# Side-chain swaps in a nanobody against ribosomal protein uL14

The target is eukaryotic large ribosomal subunit protein uL14: MAQKGKGVINGTKFRTTLGLPVGANINCADNSGAKSLCIVAVTRVRGRLNRLPSSGPGSMVLVTVKKGKPELKKKITIAIIIRQKKSWRRKDGNFVLFEDNAAVIANPKGDLKGSSIAGPVAKECADLWPKIAAIANSIL

The starting binder is a nanobody: QVQLQESGGGLVQPGGSLRLSCAASGSIASVLLMGWYRQPPGKQREWVATIYSDGNTEYADSVKGRFAISRDNAKNTVYLQMNDLKPEDTAVYYCNAESIRGTSWGQGTQVTVSS

Predicted starting complex, target first:
């Protein structure tokens, strides 16, 4: 899987604070029919043994659908995190947070199940996922 | 940990078929989905197919209708049936598994499609 890194140059690499652990409940912000999701795993992790991973904006996660259309409920599917409530520091020194935790349903390539996204998308997510950037109404 | 071993790669003529296998061992009860990726010469690894825990499947557009992913739960093995192979299908094929602890990858198996 391809992964866009933040620049690694002389100095400290900026990291987003990963505020969404396995077990977190999050909103589904697309029009796929899913309403509420629970994170069951994080994909593309850098391998810390015997640890459950956490996720943040732009992470690809495995979720179960907790609320939504009956055909979607209890199935494991893939989602991409677009908003996080827990603040993080950006490269310019500003802190950013969103009003909720949210994700959209996708396949492993990043193609979206829905056709629209409600609410803003974090810039960190949009930078990694062109399909999300293309349909986002607002990128913050 | 989940260990994955691919097999079934080889040299095949355009239009031919191959079946890849991915045998899983270790902590397999924690596996939530499995899939196939490929890395063509000089290119980045790209997604090919996924089989979810409920048996649903998804495919990359470039392989829809030609490839089929399946699973034999008794053998803990996932297969990729590749039909109507084309030179652009030439790549190292990797199996992966997503579990609650993270992603596991196999070592890869070479598929070469050439006349």
């Amino acid at each position: 899987m391809a992964q866009k890194g933040k620049g690694v140059i002389n100095g400290t690499k900026f990291r987003t604070t990963l505020g969404l652990p396995v077990g977190a409940n999050i909103n589904c912000a697309d029009n796929s029919g899913a309403k509420s999701l629970c994170i069951v795993a994080v994909t593309r992790v850098r391998g810390r043994l015997n640890r459950l991973p956490s996720s943040g904006p732009g992470s690809m996660v495995l979720v179960t659908v907790k609320k939504g259309k009956p055909e979607l409920k209890k199935k494991i599917t893939i989602a991409i995190i677009i908003r996080q409530k827990k603040s993080w520091r950006r490269k310019d020194g500003n802190f950013v947070l969103f009003e909720d935790n949210a994700a959209v349903i996708a396949n492993p390539k990043g193609d979206l199940k829905g056709s629209s996204i409600a609410g803003p998308v974090a810039k960190e997510c949009a930078d990694l996922w062109p399909k999300i950037a293309a349909i986002a109404n607002s990128i913050l | 940990q989940v260990q994955l071993q691919e097999s079934g790669g080889g040299l095949v003529q355009p239009g031919g078929s191959l079946r890849l296998s991915c045998a899983a061992s270790g902590s397999i009860a924690s596996v939530l989905l499995m899939g196939w990726y490929r890395q063509p010469p000089g290119k980045q690894r790209e997604w090919v197919a996924t089989i979810y825990s409920d048996g649903n499947t998804e495919y990359a557009d470039s392989v829809k209708g030609r490839f089929a992913i399946s699973r034999d739960n008794a053998k803990n093995t996932v297969y990729l049936q590749m039909n109507d192979l084309k030179p652009e299908d030439t790549a190292v094929y990797y199996c992966n598994a997503e579990s609650i602890r993270g992603t596991s990858w196999g070592q890869g198996t070479q598929v070469t499609v050439s006349s």

The site includes target strand residues Val40 to Val42, Leu62 and Lys75 to Ile78, with loops around Thr43 to Pro53 and Asn107 to Asp111. Nonpolar side chains lie there among lysines and arginines. The binder's three recognition loops, CDR1 to CDR3, all reach the site, and its framework Trp47 rests on target residues 107 to 109.

Numbering runs sequentially along each chain, and every swap is in the binder. All structures and binding outcomes here are computed, not measured.

## 1. Ser53Phe and Glu98Asp

Are Ser53Phe and Glu98Asp predicted to engage the target more strongly? No, far less strongly than the starting design.

Glu98 in CDR3 lies against target Thr43 and Leu62, while Ser53 in CDR2 only grazes Ile76. The variant has no reliable bound structure. Aspartate may be too short or phenylalanine too bulky, but their effects cannot be separated.

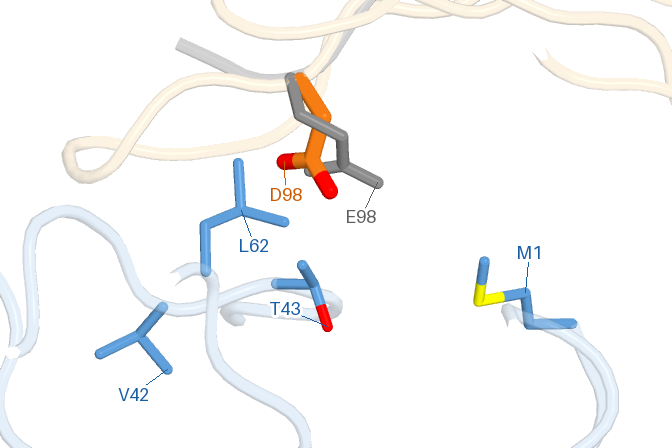
Glu98Asp laid onto the earlier pose near target Val42, Thr43 and Leu62, with the old side chain gray, the new one orange and target residues blue. Each close-up shows one of several predicted models, with close polar atoms joined by dashes; the text follows the consensus of the predictions, so the two can differ.

## 2. Glu98Val and Gly102Arg

Are Glu98Val and Gly102Arg likely to hurt the interaction? Yes, the prediction is much worse.

No convincing complex emerges. Branched valine may fail to reach target Thr43 and Leu62 as glutamate does. Gly102 in CDR3 skims Val42 and Val45, and arginine there brings bulk and positive charge toward an arginine-rich target loop.

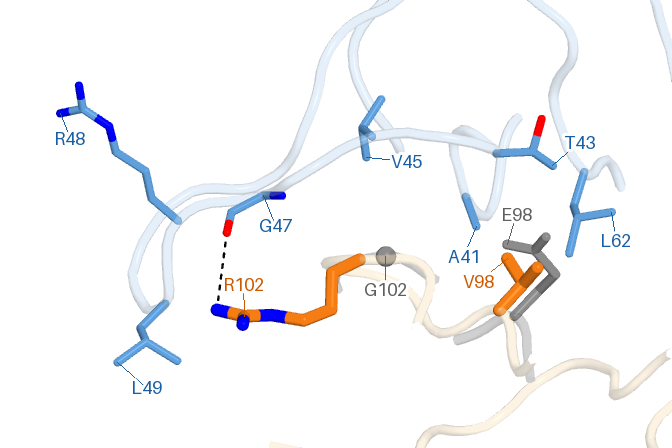
Glu98Val and Gly102Arg with target Thr43, Val45, Arg48 and Leu62.

## 3. Thr50Ile and Tyr52Ile

Does the Thr50Ile and Tyr52Ile variant outperform the running best in the model? No, it underperforms badly.

In CDR2, Tyr52 rests on target Ile78 and Thr50 brushes Pro108. With two isoleucines, the binder's placement becomes uncertain. Perhaps a branched chain cannot replace the flat ring, though the swap at 50 could also be responsible.

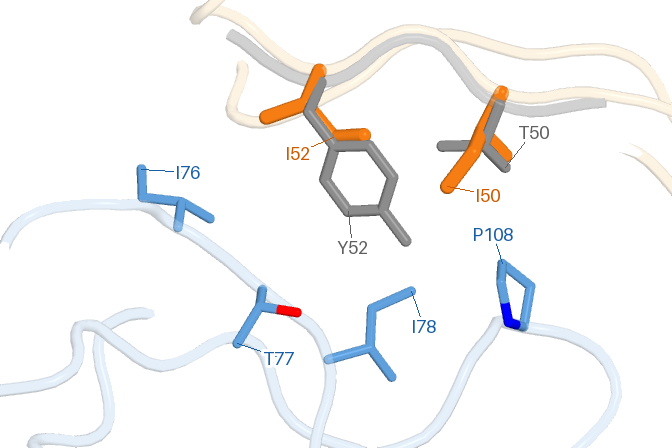
Tyr52Ile and Thr50Ile laid onto the earlier pose beside target Ile76, Ile78 and Pro108.

## 4. Leu33Lys and Asp54Ser

Is the Leu33Lys and Asp54Ser variant predicted to be the better binder? No, it is predicted to be far worse.

Leu33 in CDR1 sits against target Leu62 and Ile78, and Asp54 in CDR2 forms a salt bridge with Lys75. The variant, which cannot be placed confidently, puts a charge on that oily patch and removes the bridge's acid. Either could be costly.

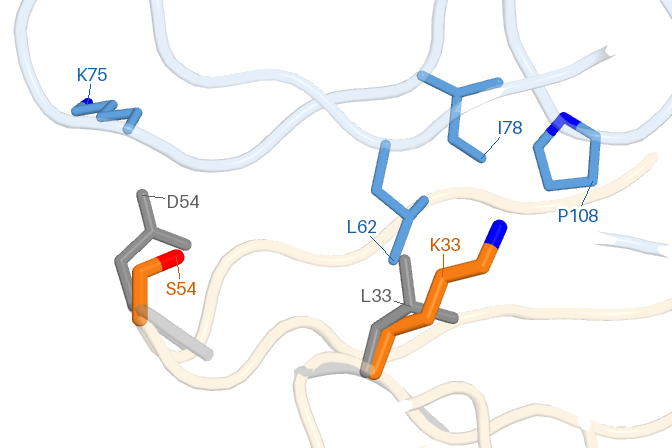
Leu33Lys and Asp54Ser laid onto the earlier pose near target Leu62, Lys75 and Ile78.

## 5. Leu33Phe and Glu58Asn

Would Leu33Phe and Glu58Asn tighten or loosen the modelled grip? They would loosen it greatly.

Again the bound arrangement is unresolved. Phenylalanine stays nonpolar, but its rigid ring may not fit where leucine meets target Leu62 and Ile78. Glu58 in CDR2 has only slight contact with Asn107 and Pro108, yet shortening it may matter too.

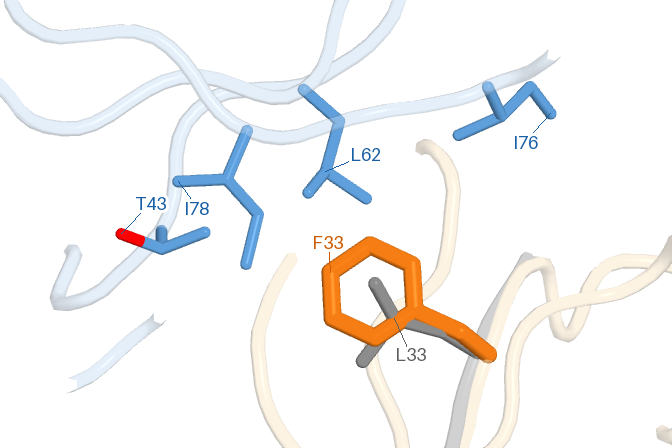
Leu33Phe laid onto the earlier pose among target Thr43, Leu62, Ile76 and Ile78.

## 6. Glu98His and Ser99Leu

Is the Glu98His and Ser99Leu variant worth synthesizing for tighter binding? No, it is predicted to bind far worse.

His98 keeps glutamate's contacts with target Thr43 and Leu62, and Leu99 grazes Ala41 just as serine does, so the contacts do not explain the drop. All three replacements of Glu98 remove or reposition its acid, which may matter against this basic target.

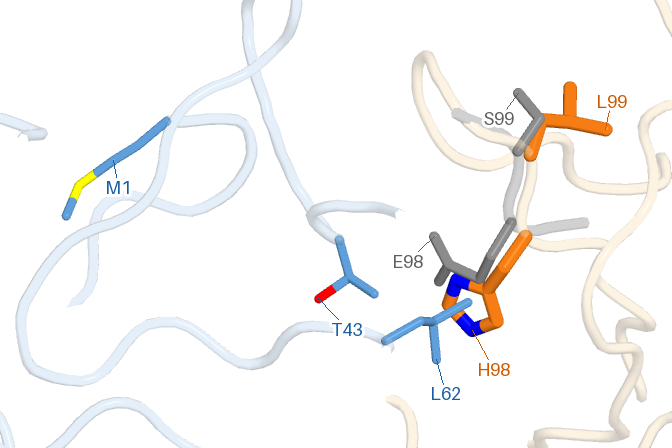
Glu98His and Ser99Leu with target Met1, Thr43 and Leu62.

## 7. Glu58Gln and Ile100Arg

Should Glu58Gln and Ile100Arg let the binder engage the target more strongly? Yes, by prediction, and this variant becomes the running best.

Gln58 keeps glutamate's length and its light touch on target Asn107 and Pro108. In CDR3, Arg100 skims Val40, Ala41, Leu52 and Pro53 as isoleucine does, adding only a brush with Val22. These small differences leave the gain unexplained.

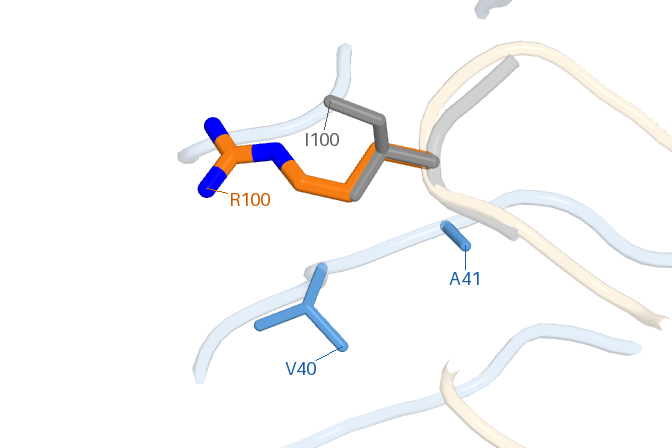
Ile100Arg beside target Val40 and Ala41.

## 8. Tyr52Gln and Ser53Gly

Are Tyr52Gln and Ser53Gly expected to hurt the interaction? Yes, they likely hurt it.

Tyr52 now spans target Ile76, Thr77 and Ile78. Gln52 meets only Ile76, though it hydrogen-bonds to that residue's backbone, and Gly53 loses serine's faint contact. One hydrogen bond may not repay the lost ring surface, and glycine may also slacken the loop.

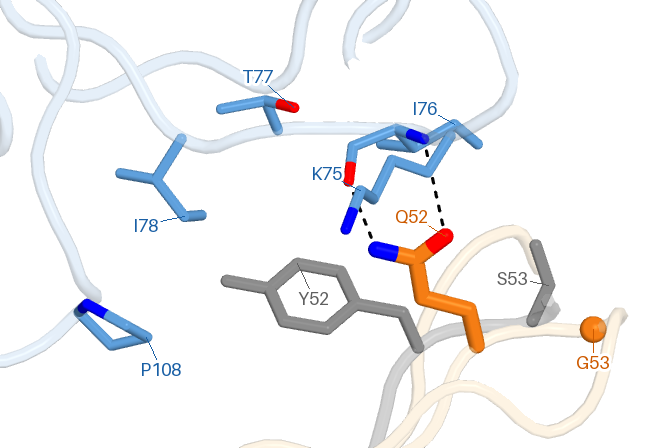
Tyr52Gln and Ser53Gly along target Lys75 to Ile78.

## 9. Gln58Ile and Arg101Ser

Is the Gln58Ile and Arg101Ser variant predicted to outperform the running best? No, it falls far behind.

No dependable complex is found. Serine lacks the long chain that Arg101 in CDR3 lays against target Leu52. Isoleucine at 58 puts a branched, oily group near polar Asn107, which could equally be the trouble.

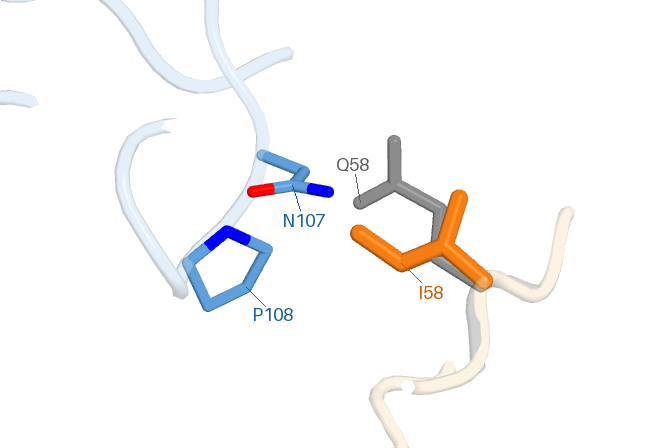
Gln58Ile laid onto the earlier pose near target Asn107 and Pro108.

## 10. Leu32Met and Gln58Leu

Is the Leu32Met and Gln58Leu variant the better binder in the model? No, it is much worse.

Leu32 in CDR1 nestles against target Leu62 and Ile76, where flexible methionine may fit less snugly. Position 58 again loses its polar tip. With no trustworthy placement of the binder, neither explanation can be singled out.

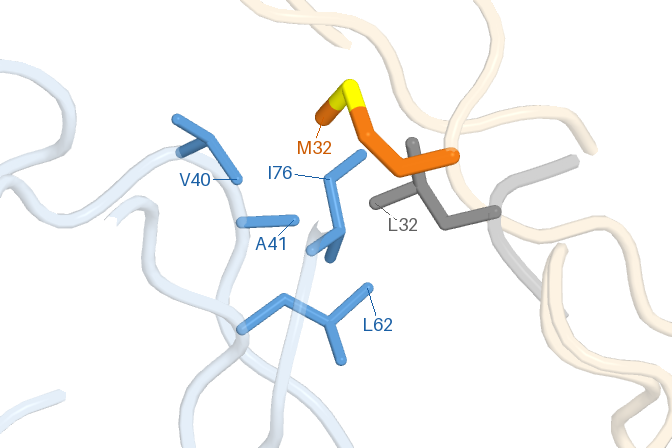
Leu32Met among target Val40, Ala41, Leu62 and Ile76.

## 11. Asp54Gln and Gly102Ser

Would Asp54Gln and Gly102Ser tighten or loosen the predicted grip? They would tighten it, and both swaps carry forward.

In the running best, Asp54 has lost its salt bridge and merely grazes target Lys75 and Ile76. The longer Gln54 lies against Ile76 and hydrogen-bonds to its backbone. Ser102 makes no lasting contact, whereas glycine brushes Val45 and Gly47. Gln54 is the more plausible source of the gain, though it is not tested alone.

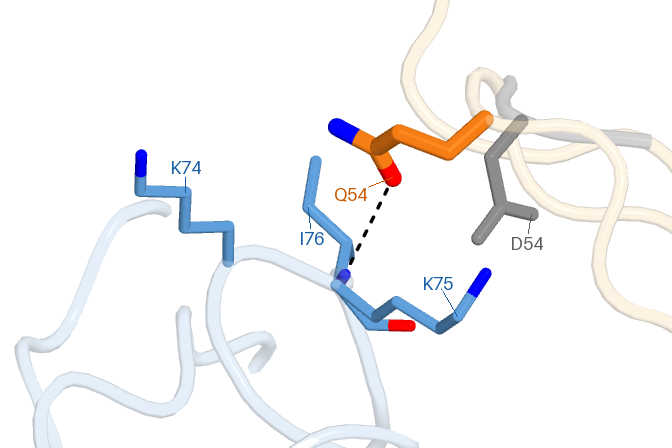
Asp54Gln beside target Lys74, Lys75 and Ile76.

## 12. Tyr52Phe and Arg100Ser

Is the Tyr52Phe and Arg100Ser variant worth making for tighter binding? Probably not, since predicted binding is about unchanged.

Here Tyr52 covers target Ile76 and Thr77, and Phe52 adds Ile78. Ser100, like arginine, touches the target only lightly. Binder Arg101 and Thr103 gain backbone hydrogen bonds to the target, while Gln58 eases off Asn107. Neither the tyrosine hydroxyl nor Arg100 seems essential.

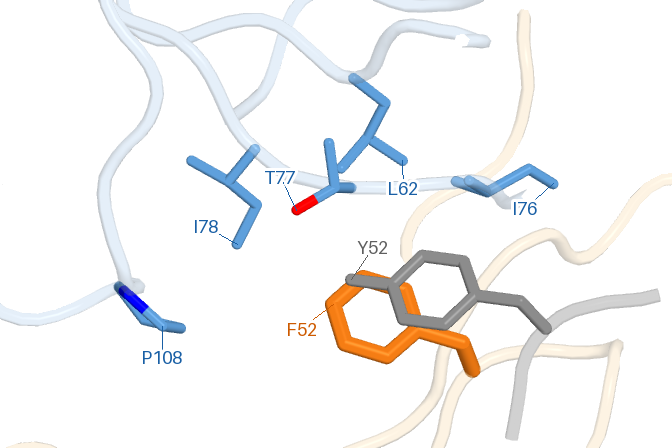
Tyr52Phe against target Ile76, Thr77 and Ile78.

## 13. Leu33Phe and Tyr52Arg

Will Leu33Phe and Tyr52Arg strengthen the modelled engagement? No, they weaken it sharply.

The variant finds no secure position. Arginine replaces the ring on target Ile76 and Thr77 with a positive charge not far from Lys75. Phe33, replacing the leucine on target Leu62, appears in a second large decline, though again with a partner swap.

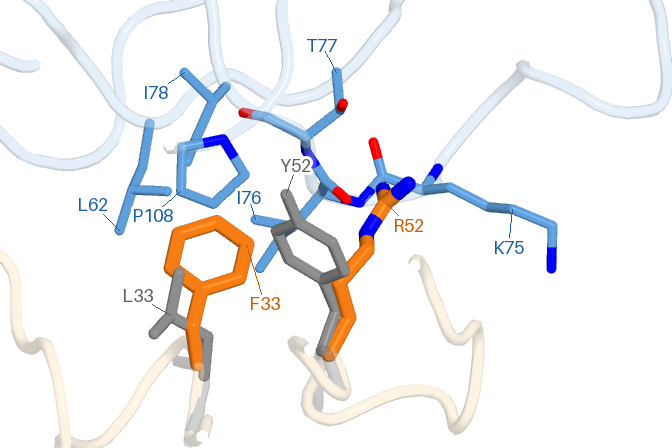
Tyr52Arg and Leu33Phe laid onto the earlier pose near target Leu62 and Lys75 to Ile78.

## 14. Tyr52Phe and Ser99Trp

Are Tyr52Phe and Ser99Trp likely to hurt the interaction? No, the prediction stays about the same, and neither swap is kept.

The binder shifts, and both Phe52 and Leu33 reach target Ile78. Despite its size, Trp99 only skims Ala41 and Arg51. This tolerance of bulk suggests that His98, more than Leu99, lies behind variant 6's decline.

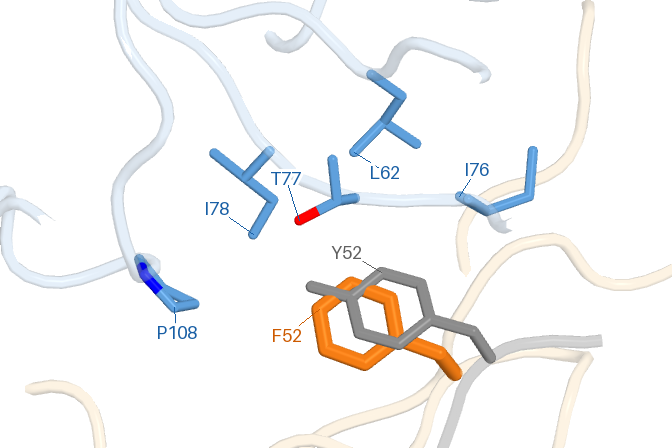
Tyr52Phe with target Leu62, Ile76, Thr77 and Ile78.

## 15. Tyr52Phe and Asn56Asp

Does the Tyr52Phe and Asn56Asp variant outperform the running best in the model? Yes, and it takes its place.

In CDR2, Asn56 only brushes target Ile76, but Asp56 forms a salt bridge with Lys75. Phe52 and Leu33 again reach Ile78. Binder Arg101 hydrogen-bonds to the backbone of Arg51 and Thr103 settles against Arg44, while Gln58 eases off Asn107. Since Phe52 brings no net gain with its other two partners, the new charge pair is the likelier cause.

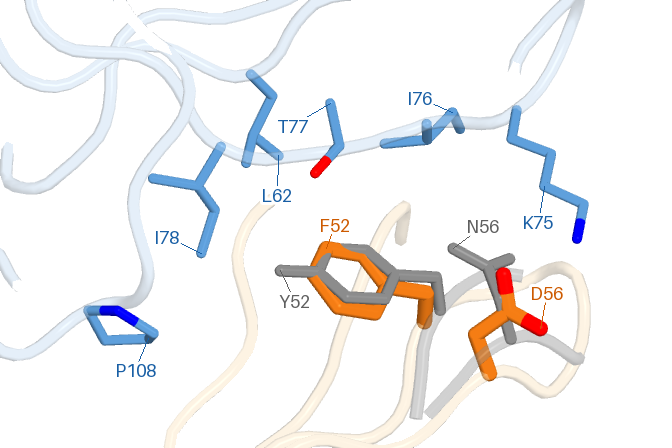
Tyr52Phe and Asn56Asp with target Lys75, Ile76, Thr77 and Ile78.

## 16. Arg101Thr and Ser102Pro

Is the Arg101Thr and Ser102Pro variant predicted to be the better binder? No, it is comparable, and the running best stands.

Neither new residue holds a steady contact. Arg101's hold on target Arg51 and Leu52 disappears, as do binder Thr103's hydrogen bonds to Arg44 and Val45. These contacts appear dispensable, which makes Ile58 the stronger suspect in variant 9.

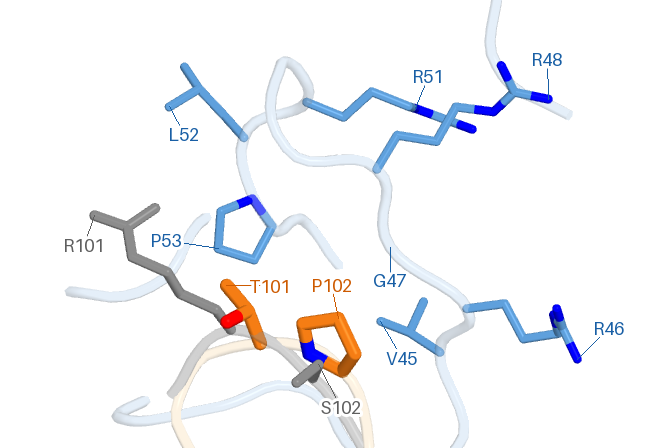
Arg101Thr and Ser102Pro near target Val45 to Arg48, Arg51 and Leu52.

## 17. Gln54Tyr and Gln58Tyr

Would Gln54Tyr and Gln58Tyr tighten or loosen the computed grip? They would loosen it greatly.

Tyr54 keeps the contact with target Lys75 and the hydrogen bond to Ile76's backbone, but no longer packs against Ile76. Tyr58 presses on Asn107 and Pro108, where glutamine touches lightly. The binder shifts, bringing Thr50 and Phe52 onto Pro108 and pairing Asp61 with Lys109. Meanwhile Leu32 leaves target Leu62, Leu33 leaves Ile78 and Trp47 leaves Asn107. The new contacts apparently cannot make up for the disturbed nonpolar core.

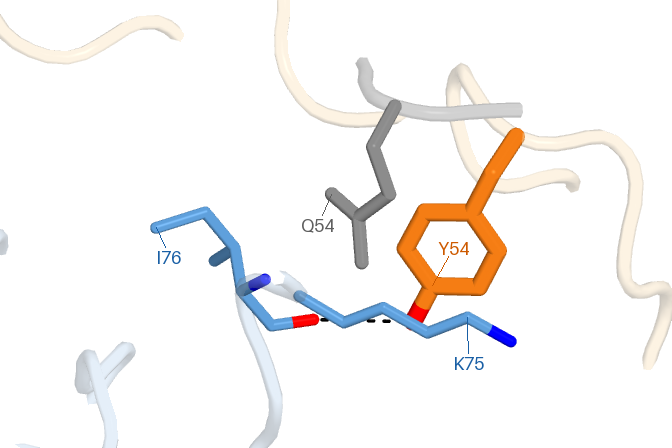
Gln54Tyr beside target Lys75 and Ile76.

## What the target wants

The overall best is variant 15: QVQLQESGGGLVQPGGSLRLSCAASGSIASVLLMGWYRQPPGKQREWVATIFSQGDTQYADSVKGRFAISRDNAKNTVYLQMNDLKPEDTAVYYCNAESRRSTSWGQGTQVTVSS

It carries Tyr52Phe, Asp54Gln, Asn56Asp, Glu58Gln, Ile100Arg and Gly102Ser. Its modelled interface is confident, and it is predicted to bind far better than the start.

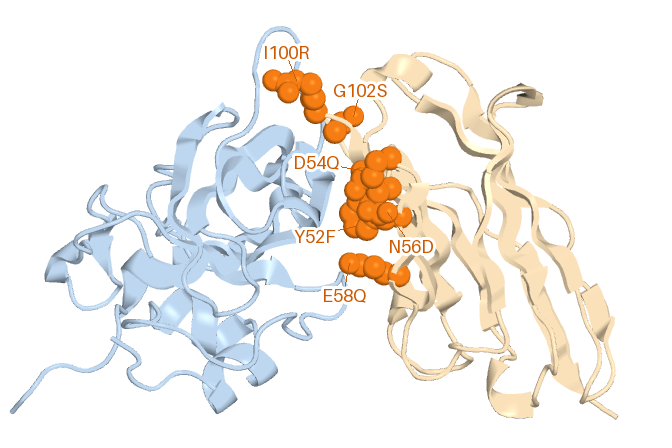
The final complex, with the target pale blue, the binder pale orange and side chains that differ from the start as orange spheres.

The predictions favor covering target Leu62, Ile76 and Ile78 with binder leucines at 32 and 33 and an aromatic ring at 52. Beside that core, they favor Gln54 to hydrogen-bond with the backbone of target Ile76, and an acid at 56 to meet Lys75. Binder Glu98 against target Thr43 is best retained, as is the untested Trp47 on target residues 107 to 109. Binder Asp61 sits near the like-charged target Asp111, a possible liability left unexplored.

Binder positions 99 to 102 accept varied side chains in several variants. Position 58 is less forgiving despite its light contact, and glutamine is the favored residue there. Because every swap comes paired, these preferences are inferences, but the predictions argue against positive charge at 33 or 52, a ring at 33, replacing Glu98, and oily or bulky groups at 58.